# Side-chain substitutions at a nanobody interface with ribosomal protein mL49

The only tryptophan in the target sequence lay on a helix, in a site where aromatic and aliphatic side chains mingled with lysines and aspartates. The target was large ribosomal subunit protein mL49 from Gigasporaceae, or possibly one domain of it, and the binder was a nanobody (VHH).

Target sequence: MQKGSRLTTLASPVIKYVQYPYYINRTSNKSLPVYIDLKNGRTRILTILRRIEGDIQALRDDIKKDLFPKDHSTHSKVTINHTNNNVVIKGDYCFVLKKWLMDKGF

Starting nanobody: QVQLQESGGGLVQPGGSLRLSCAASGSIDDSYIMGWYRQVPGKERELVATIYGSGVTNFADSARGRFTISRGNAKNTVYLQMNNLKPEDTAVYYCWSKDISGYGEETWGQGTQVTVSS

Predicted structure:
Amino acid sequence: MQKGSRLTTLASPVIKYVQYPYYINRTSNKSLPVYIDLKNGRTRILTILRRIEGDIQALRDDIKKDLFPKDHSTHSKVTINHTNNNVVIKGDYCFVLKKWLMDKGF
Amino acid sequence: QVQLQESGGGLVQPGGSLRLSCAASGSIDDSYIMGWYRQVPGKERELVATIYGSGVTNFADSARGRFTISRGNAKNTVYLQMNNLKPEDTAVYYCWSKDISGYGEETWGQGTQVTVSS
């Protein structure tokens, strides 16, 4: 399992670090690469997460687990576009996803 | 972690309305998803509605169009306005929260009974 390079697991015993099997590269201006895309004449909103490295399936699974109700069906809501290696969420989750990424240390 | 306390349940006739309230003790900020589940005896709890710190809301198909969900100004109170109530809405309603920081930890209230009967 590939872990993110942002944190190590062997830091000081007072500090707990979580390593992730994925990494999100910020843009050159240090912004998180999360965007809104409008479809069908602006009646369908997608949230797009780009610049993903590592285990994108683990990322998708963590997004489903952390950002949605446990028994909420999110399989069709959180998908992977394998052509460009982006995670796609149906709806306007840009703020929530950015906050979640920041809280994880990305 | 927060503690949740529901209120506002009761007996109502079909077509009537109820407003459920959920008060959170502890610190609630934009990192919390809040919402409502309901449970009929012998069945699993089912999602009714959620509200995110951003204001985004989601509803189960059974609630969409009849129920609304909102947060109070201080974000420590969540309301479920239930209109055009039907007998099948009879259940124990649970306030629920999920902390999207860290591990997605969940907290449940004790539940409040809603009974829709003629």

Residues were numbered sequentially along each chain, not by an antibody scheme. Every structure, and every gain, loss or lack of change, was estimated by computation rather than measured.

In the starting model, binder framework residues Y37 and L47 gathered around target P69, together with T50 of CDR2 and W96 of CDR3. Binder I33 and I100 met target L67, and the rest of the CDR2 surface reached toward target Y93, F95 and V96. Each mutant was compared with its parent, the best design at that point.

## I33V, S54N, K98A and I100H

The mutant combining I33V, S54N, K98A and I100H underperformed the parent in silico. In the parent, I33 of CDR1 and I100 of CDR3 rested against target L67, S54 of CDR2 touched target F95, and K98 hydrogen-bonded to the backbone of target K65. The mutant could not be placed reliably on the target. Poorer hydrophobic cover and loss of the lysine's amine were plausible costs, but neither was isolated.

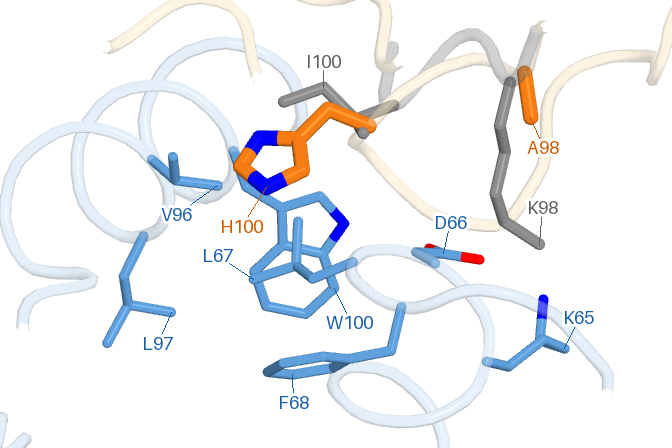
I100H and K98A laid onto the parent's pose near target K65, D66 and L67, with old side chains gray, new ones orange and target residues blue. Dashes in these pictures mark polar contacts in a single prediction; some don't hold up in repeat predictions, and the text doesn't count them.

## N58D

N58D, in CDR2, outperformed the parent in silico and was carried forward. The asparagine had hydrogen-bonded to target K77 and Y93. The aspartate instead lay against target H72 and formed hydrogen bonds with it and with the side chain and backbone of S73. A carboxylate is a strong acceptor, which probably suited the donors of this loop without adding bulk.

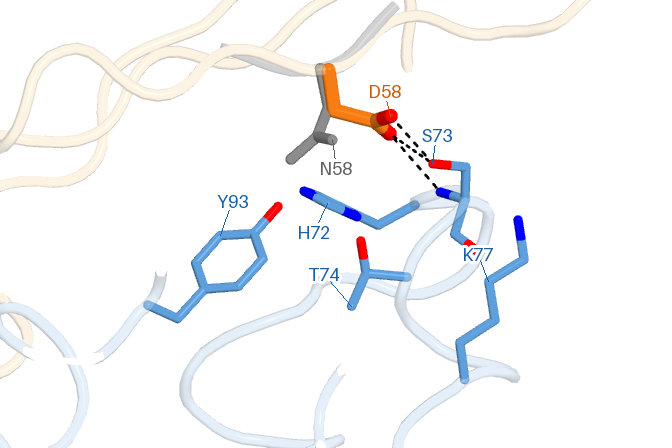
N58D with target H72, S73, K77 and Y93.

## D30Q, T50S, Y52F and S101N

Together, D30Q, T50S, Y52F and S101N underperformed by a wide margin in silico. Binder D30 had contacted target F95, and binder S101 had contacted target D103. In CDR2, T50 and Y52 had each hydrogen-bonded to target H72. No dependable complex emerged, and with all three CDRs altered the loss could not be traced to one position.

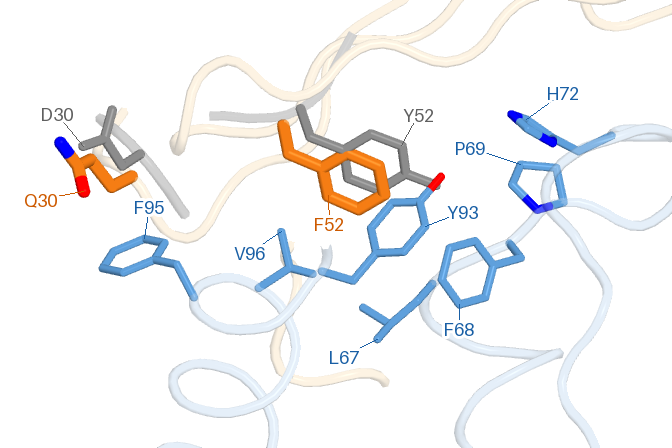
Y52F and D30Q near target L67, H72, Y93 and F95.

## Y52F

On its own, Y52F greatly underperformed in silico. The tyrosine had nestled among target F68, H72, Y93 and V96 while hydrogen-bonding to H72 and the backbone of L67. Phenylalanine keeps the ring and lacks only the hydroxyl, yet the mutant's placement became uncertain. This particular parent appeared to depend on that polar anchor.

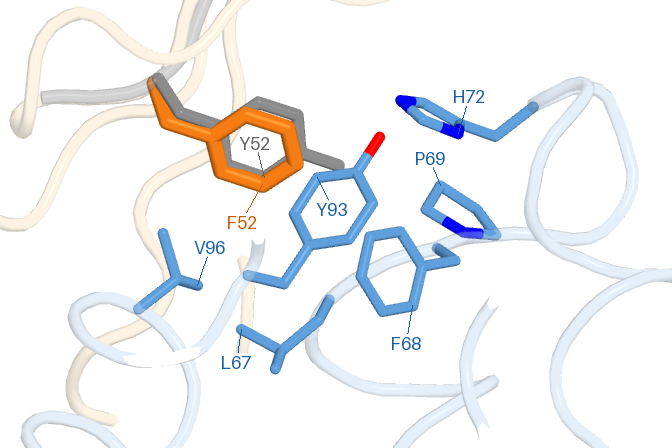
Y52F among target L67, F68, H72, Y93 and V96.

## D58Q

With D58Q, the nanobody underperformed its parent severely in silico. The aspartate had engaged target H72 and S73, whereas the glutamine mutant gave no trustworthy arrangement. Glutamine is neutral and longer by a methylene group, so either charge or reach may have spoiled the fit to the loop.

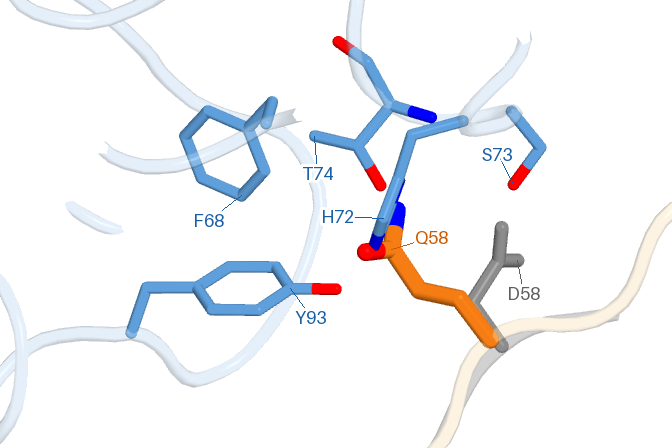
D58Q laid onto the parent's pose beside target H72, S73 and T74.

## K98Y and I100V

The CDR3 pair K98Y and I100V markedly underperformed in silico. Binder K98 had donated hydrogen bonds to the backbone of target K65 and D66, and binder I100 had leaned on target L67. The new contacts could not be established. Tyrosine would remove the flexible, charged donor and valine would shorten the hydrophobic reach, and either could have mattered.

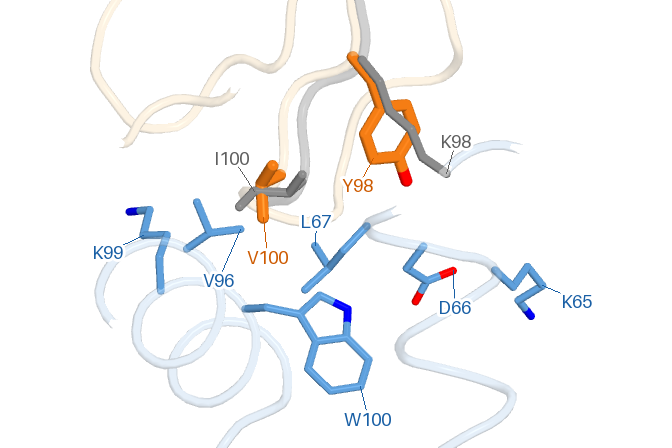
I100V and K98Y superimposed on the parent's pose near target K65, D66 and L67.

## S31Y, V56G, K98E and D99R

A mutant bearing S31Y, V56G, K98E and D99R underperformed heavily in silico. In the parent, S31 touched target K99, V56 covered target D92 and Y93, and D99 had no persistent partner. Glutamate at binder position 98 would bring a negative charge toward target D66 and the nearby carbonyls, while glycine would strip away the valine's packing. Without a reliable model, both explanations remained conjecture.

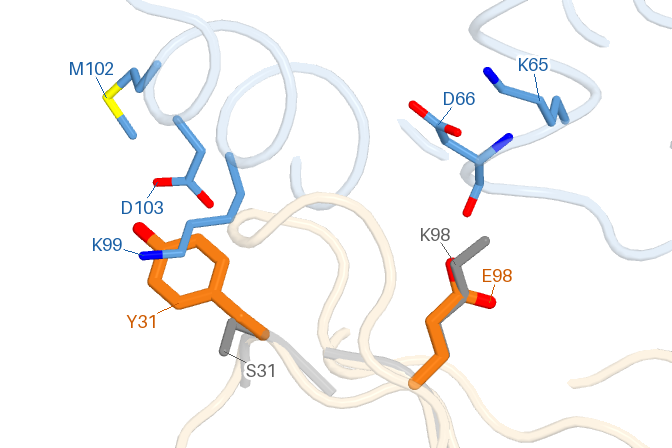
S31Y and K98E laid onto the parent's pose with target K65, D66, K99 and D103.

## D58E and K98R

D58E with K98R underperformed the parent substantially in silico. Both substitutions preserved charge but lengthened a side chain, the first facing target H72 and S73 and the second the backbone of target K65 and D66. The complex was no longer predicted with confidence, suggesting that geometry mattered as well as charge at one or both positions.

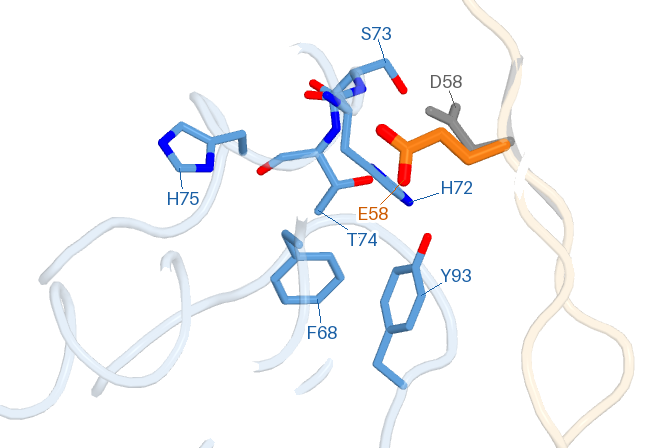
D58E superimposed on the parent's pose near target H72, S73 and H75.

## K98Y

The single substitution K98Y left the nanobody far underperforming in silico. It removed the amine that had reached the backbone of target K65 and D66, and no convincing pose resulted. A rigid aromatic side chain probably could not serve those carbonyls as lysine had. A large loss therefore did not require the earlier companion substitution, I100V.

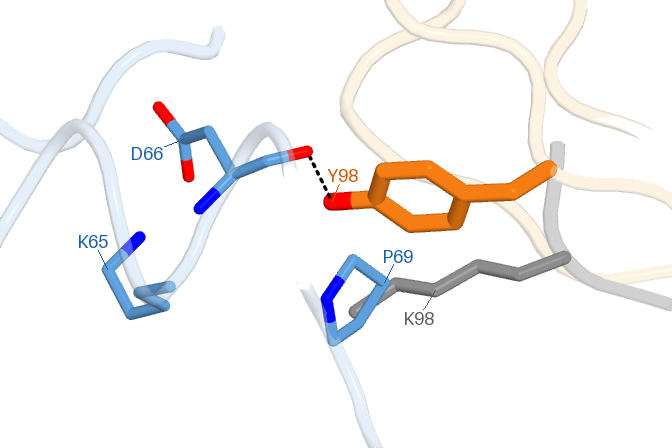
K98Y beside target K65, D66 and P69.

## S31N and Y52I

In silico, the combination of S31N and Y52I underperformed sharply. Binder S31 had lain against target K99, and Y52 against target F68, H72, Y93 and V96. Branched isoleucine offers neither a flat ring nor a hydroxyl for that patch. This was a likely cost, although the mutant's pose was unresolved and S31N may have contributed.

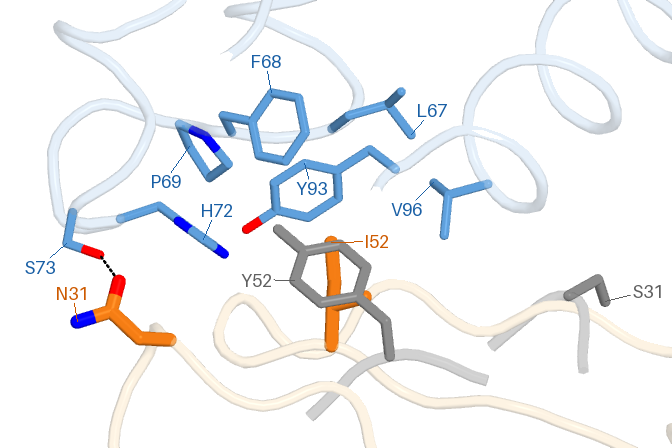
Y52I and S31N with target L67, F68, H72 and Y93.

## Y52K and S101Y

Y52K paired with S101Y greatly underperformed in silico. Lysine would put a charge into the largely nonpolar surroundings of target F68, Y93 and V96. Tyrosine would add bulk where the small CDR3 serine had met target D103. No credible complex was available to distinguish these possible effects.

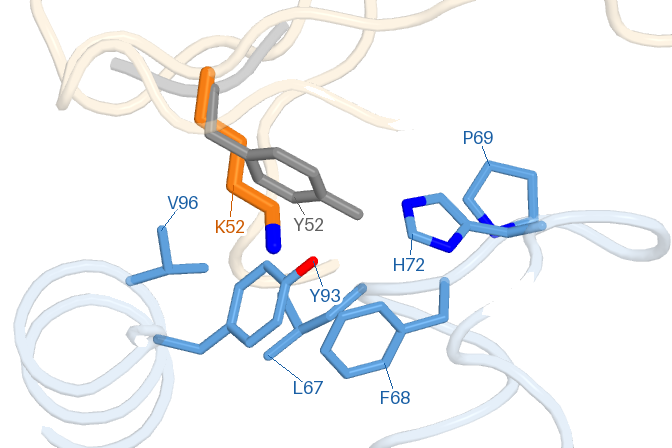
Y52K laid onto the parent's pose among target F68, H72, Y93 and V96.

## M34V, Y52F, S54G and D99R

The mutant combining M34V, Y52F, S54G and D99R outperformed by a wide margin in silico and became the parent. Binder F52 lacked the tyrosine's hydrogen bonds but sat against target L67, F68, H72, Y93 and V96, while G54 only grazed target F95. Binder positions 34 and 99 had no lasting target contact before or after.

Elsewhere, binder S31 exchanged its contact with target K99 for a hydrogen bond to target D103. Binder V56 reached target V96, and binder I100 gained a backbone hydrogen bond to target W100. Binder K98 lost its bond to target K65 and its packing against D66.

Because Y52F alone had been very costly in the same parent, the benefit presumably came from one or more of its companions. They may have changed how the binder's loops settled against the target helix, but none could be credited individually.

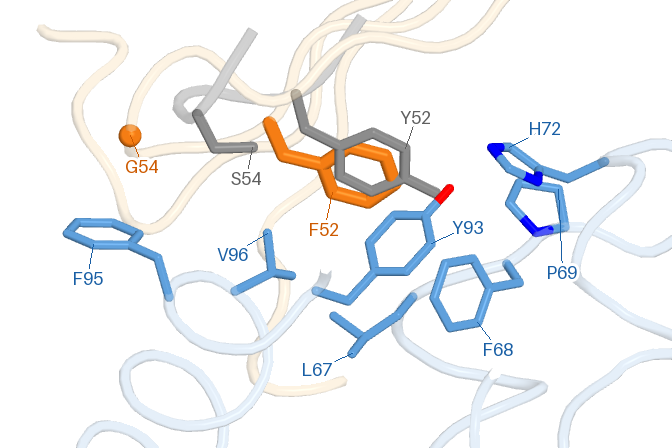
Y52F and S54G near target L67, F68, H72, F95 and V96.

## Y103A

Y103A performed on a par with the parent in silico and was not retained. This CDR3 tyrosine had touched target V18, outside the main site, whereas alanine found no stable partner. The peripheral contact apparently contributed little.

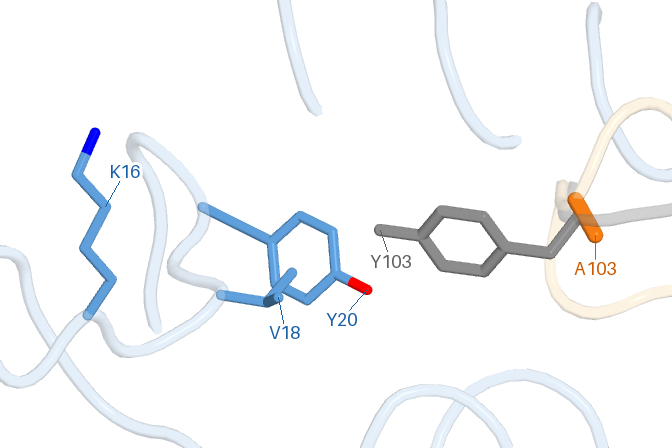
Y103A with target K16, V18 and Y20.

## T50N

Introducing T50N into CDR2 made the nanobody underperform severely in silico. Threonine had both lain against and hydrogen-bonded to target H72, while asparagine made no consistent contact. The bond from binder S31 to target D103 also vanished, as did the contacts of binder D30 with target K99 and binder L47 with target D71. New interactions, including a salt bridge from binder D58 to target K77, did not compensate. The compact threonine may have helped to seat the wider interface.

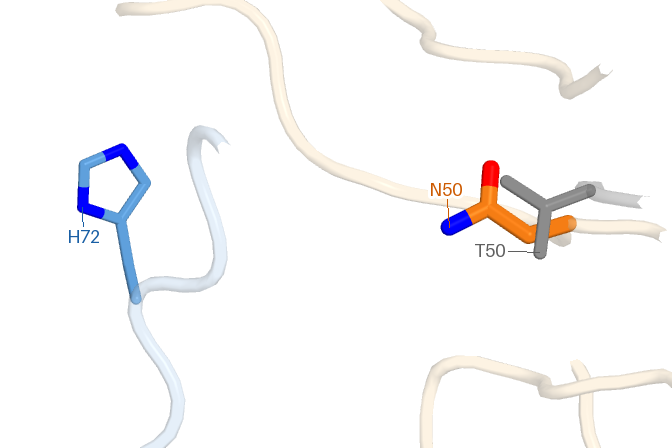
T50N beside target H72.

## S31A, I100N, S101D and Y103W

Taken together, S31A, I100N, S101D and Y103W underperformed heavily in silico. Alanine could not keep the serine's hydrogen bond to target D103, and asparagine made polar a side chain that had fitted against target L67, K99 and W100. Binder S101 had made a backbone hydrogen bond to target K104, and binder Y103 had met target V18. The mutant's orientation was uncertain, and the individual costs were unknown.

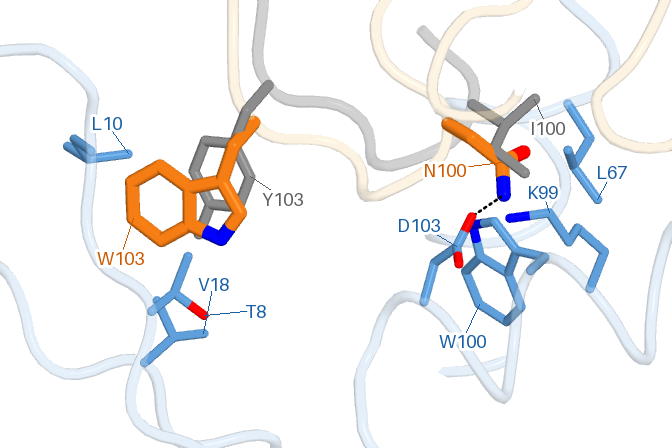
I100N and Y103W with target V18, L67, K99 and W100.

## V56L and D58F

The CDR2 substitutions V56L and D58F markedly underperformed in silico. Valine had contacted target Y93 and V96, and aspartate had rested on target H72 while bonding to S73. Phenylalanine's side chain cannot make that bond, and both replacements were larger. Lost polarity or crowding seemed likely, though no reliable structure showed either.

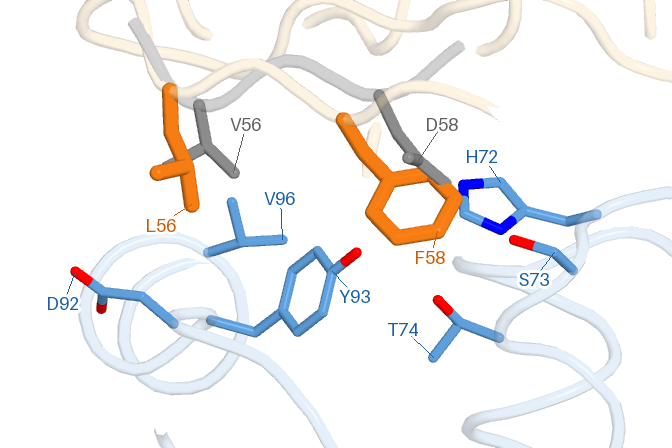
V56L and D58F near target H72, S73, Y93 and V96.

## S31N and G55D

With S31N and G55D, the mutant underperformed substantially in silico. Binder N31 hydrogen-bonded to target K99, replacing the serine's bond to target D103. Position 55 in CDR2 had no regular partner in either form. Binder V56 lost target V96, and binder I100 lost its backbone bond to target W100. Either the longer CDR1 side chain or the loss of a flexible glycine could have disturbed the fit along this helix.

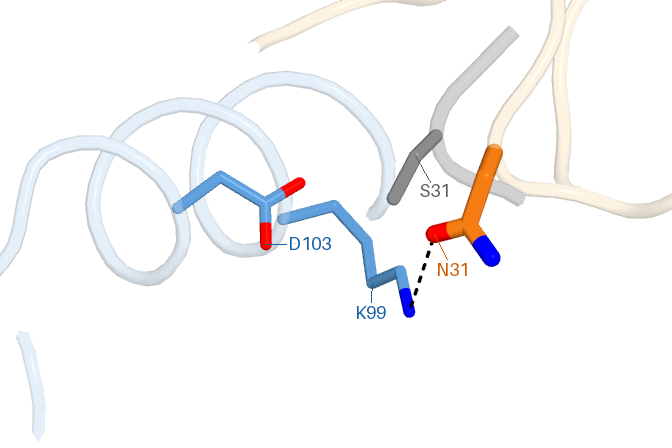
S31N with target K99 and D103.

## S31N, F52Y, V56G and K98R

The set S31N, F52Y, V56G and K98R greatly underperformed in silico. Binder N31 merely brushed target K99, without the bond to D103, and G56 gave up target Y93 and V96 for a marginal contact with D92. Binder R98 kept the bond to the backbone of target D66. Binder Y52 lay against target F68, P69 and Y93 but made no hydrogen bond, and binder D58 lost its bond to target S73. The interface appeared to have shifted, with no single cause identifiable.

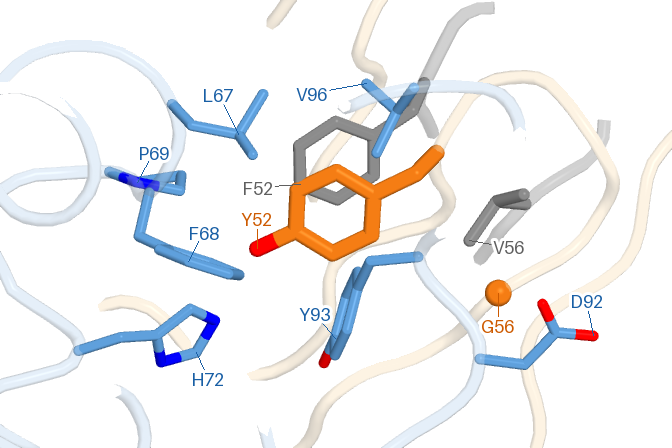
F52Y and V56G among target F68, P69, D92 and Y93.

## F52Y and Y103D

F52Y together with Y103D outperformed the parent in silico, and both were kept. Binder Y52 regained its hydrogen bonds to target H72 and the L67 backbone while remaining against F68, Y93 and V96. The new aspartate at binder position 103 lost the tyrosine's contact with target V18. Binder K98 recovered its bond to the backbone of target K65 and binder L47 met target P69, although binder T50 lost its hydrogen bond to target H72. The restored hydroxyl offered a plausible explanation, but the two substitutions were not tested separately.

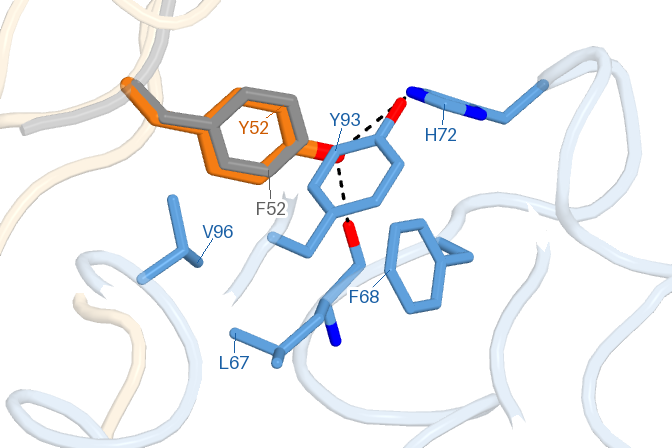
F52Y with target L67, F68, H72, Y93 and V96.

## M34V, S54G, N58D, D99R and Y103D in combination

This last mutant was the best design overall and far outperformed the starting nanobody in silico. It differed from the start by M34V, S54G, N58D, D99R and Y103D, position 52 having returned to tyrosine. Its interface was predicted with confidence.

Final nanobody: QVQLQESGGGLVQPGGSLRLSCAASGSIDDSYIVGWYRQVPGKERELVATIYGGGVTDFADSARGRFTISRGNAKNTVYLQMNNLKPEDTAVYYCWSKRISGDGEETWGQGTQVTVSS

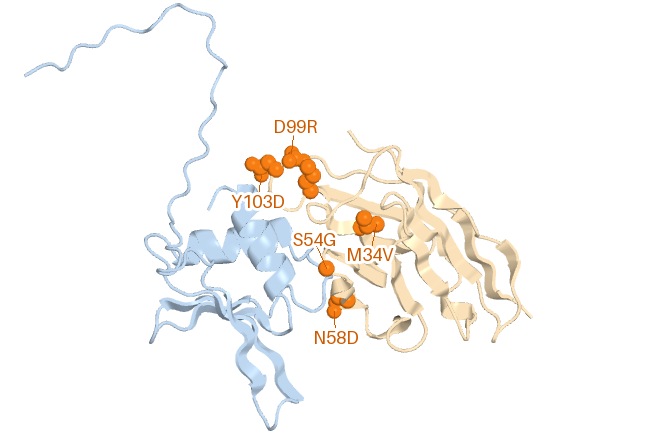
The whole final complex, with the target pale blue, the binder pale orange and the side chains that differ from the start shown as orange spheres.

The predictions favored a binder that met the target's H72 and S73 loop with short polar side chains, namely aspartate at 58 and threonine at 50. Binder position 52 called for an aromatic ring against target F68, Y93 and V96. Tyrosine could add hydrogen bonds there, whereas phenylalanine did well only alongside other substitutions. Lysine at binder position 98 suited the backbone carbonyls of target K65 and D66.

Less directly, the combined mutants supported valine at 56 against target Y93 and V96, isoleucine at 100 against target L67 and W100, and serine at 31 facing target D103. Binder I33 covered target L67, and binder L47 and W96 covered target P69. Binder V34, G54 and R99 were favored only as a group, and binder position 103 needed no ring.

The models disfavored longer side chains at 58, asparagine at 50 and tyrosine at 98. Mutants with a nonaromatic residue at 52, glycine at 56 or a polar residue at 100 also fared poorly, although each carried other substitutions. Predicted binding to this target seemed to depend on the length and shape of each side chain as well as on its charge.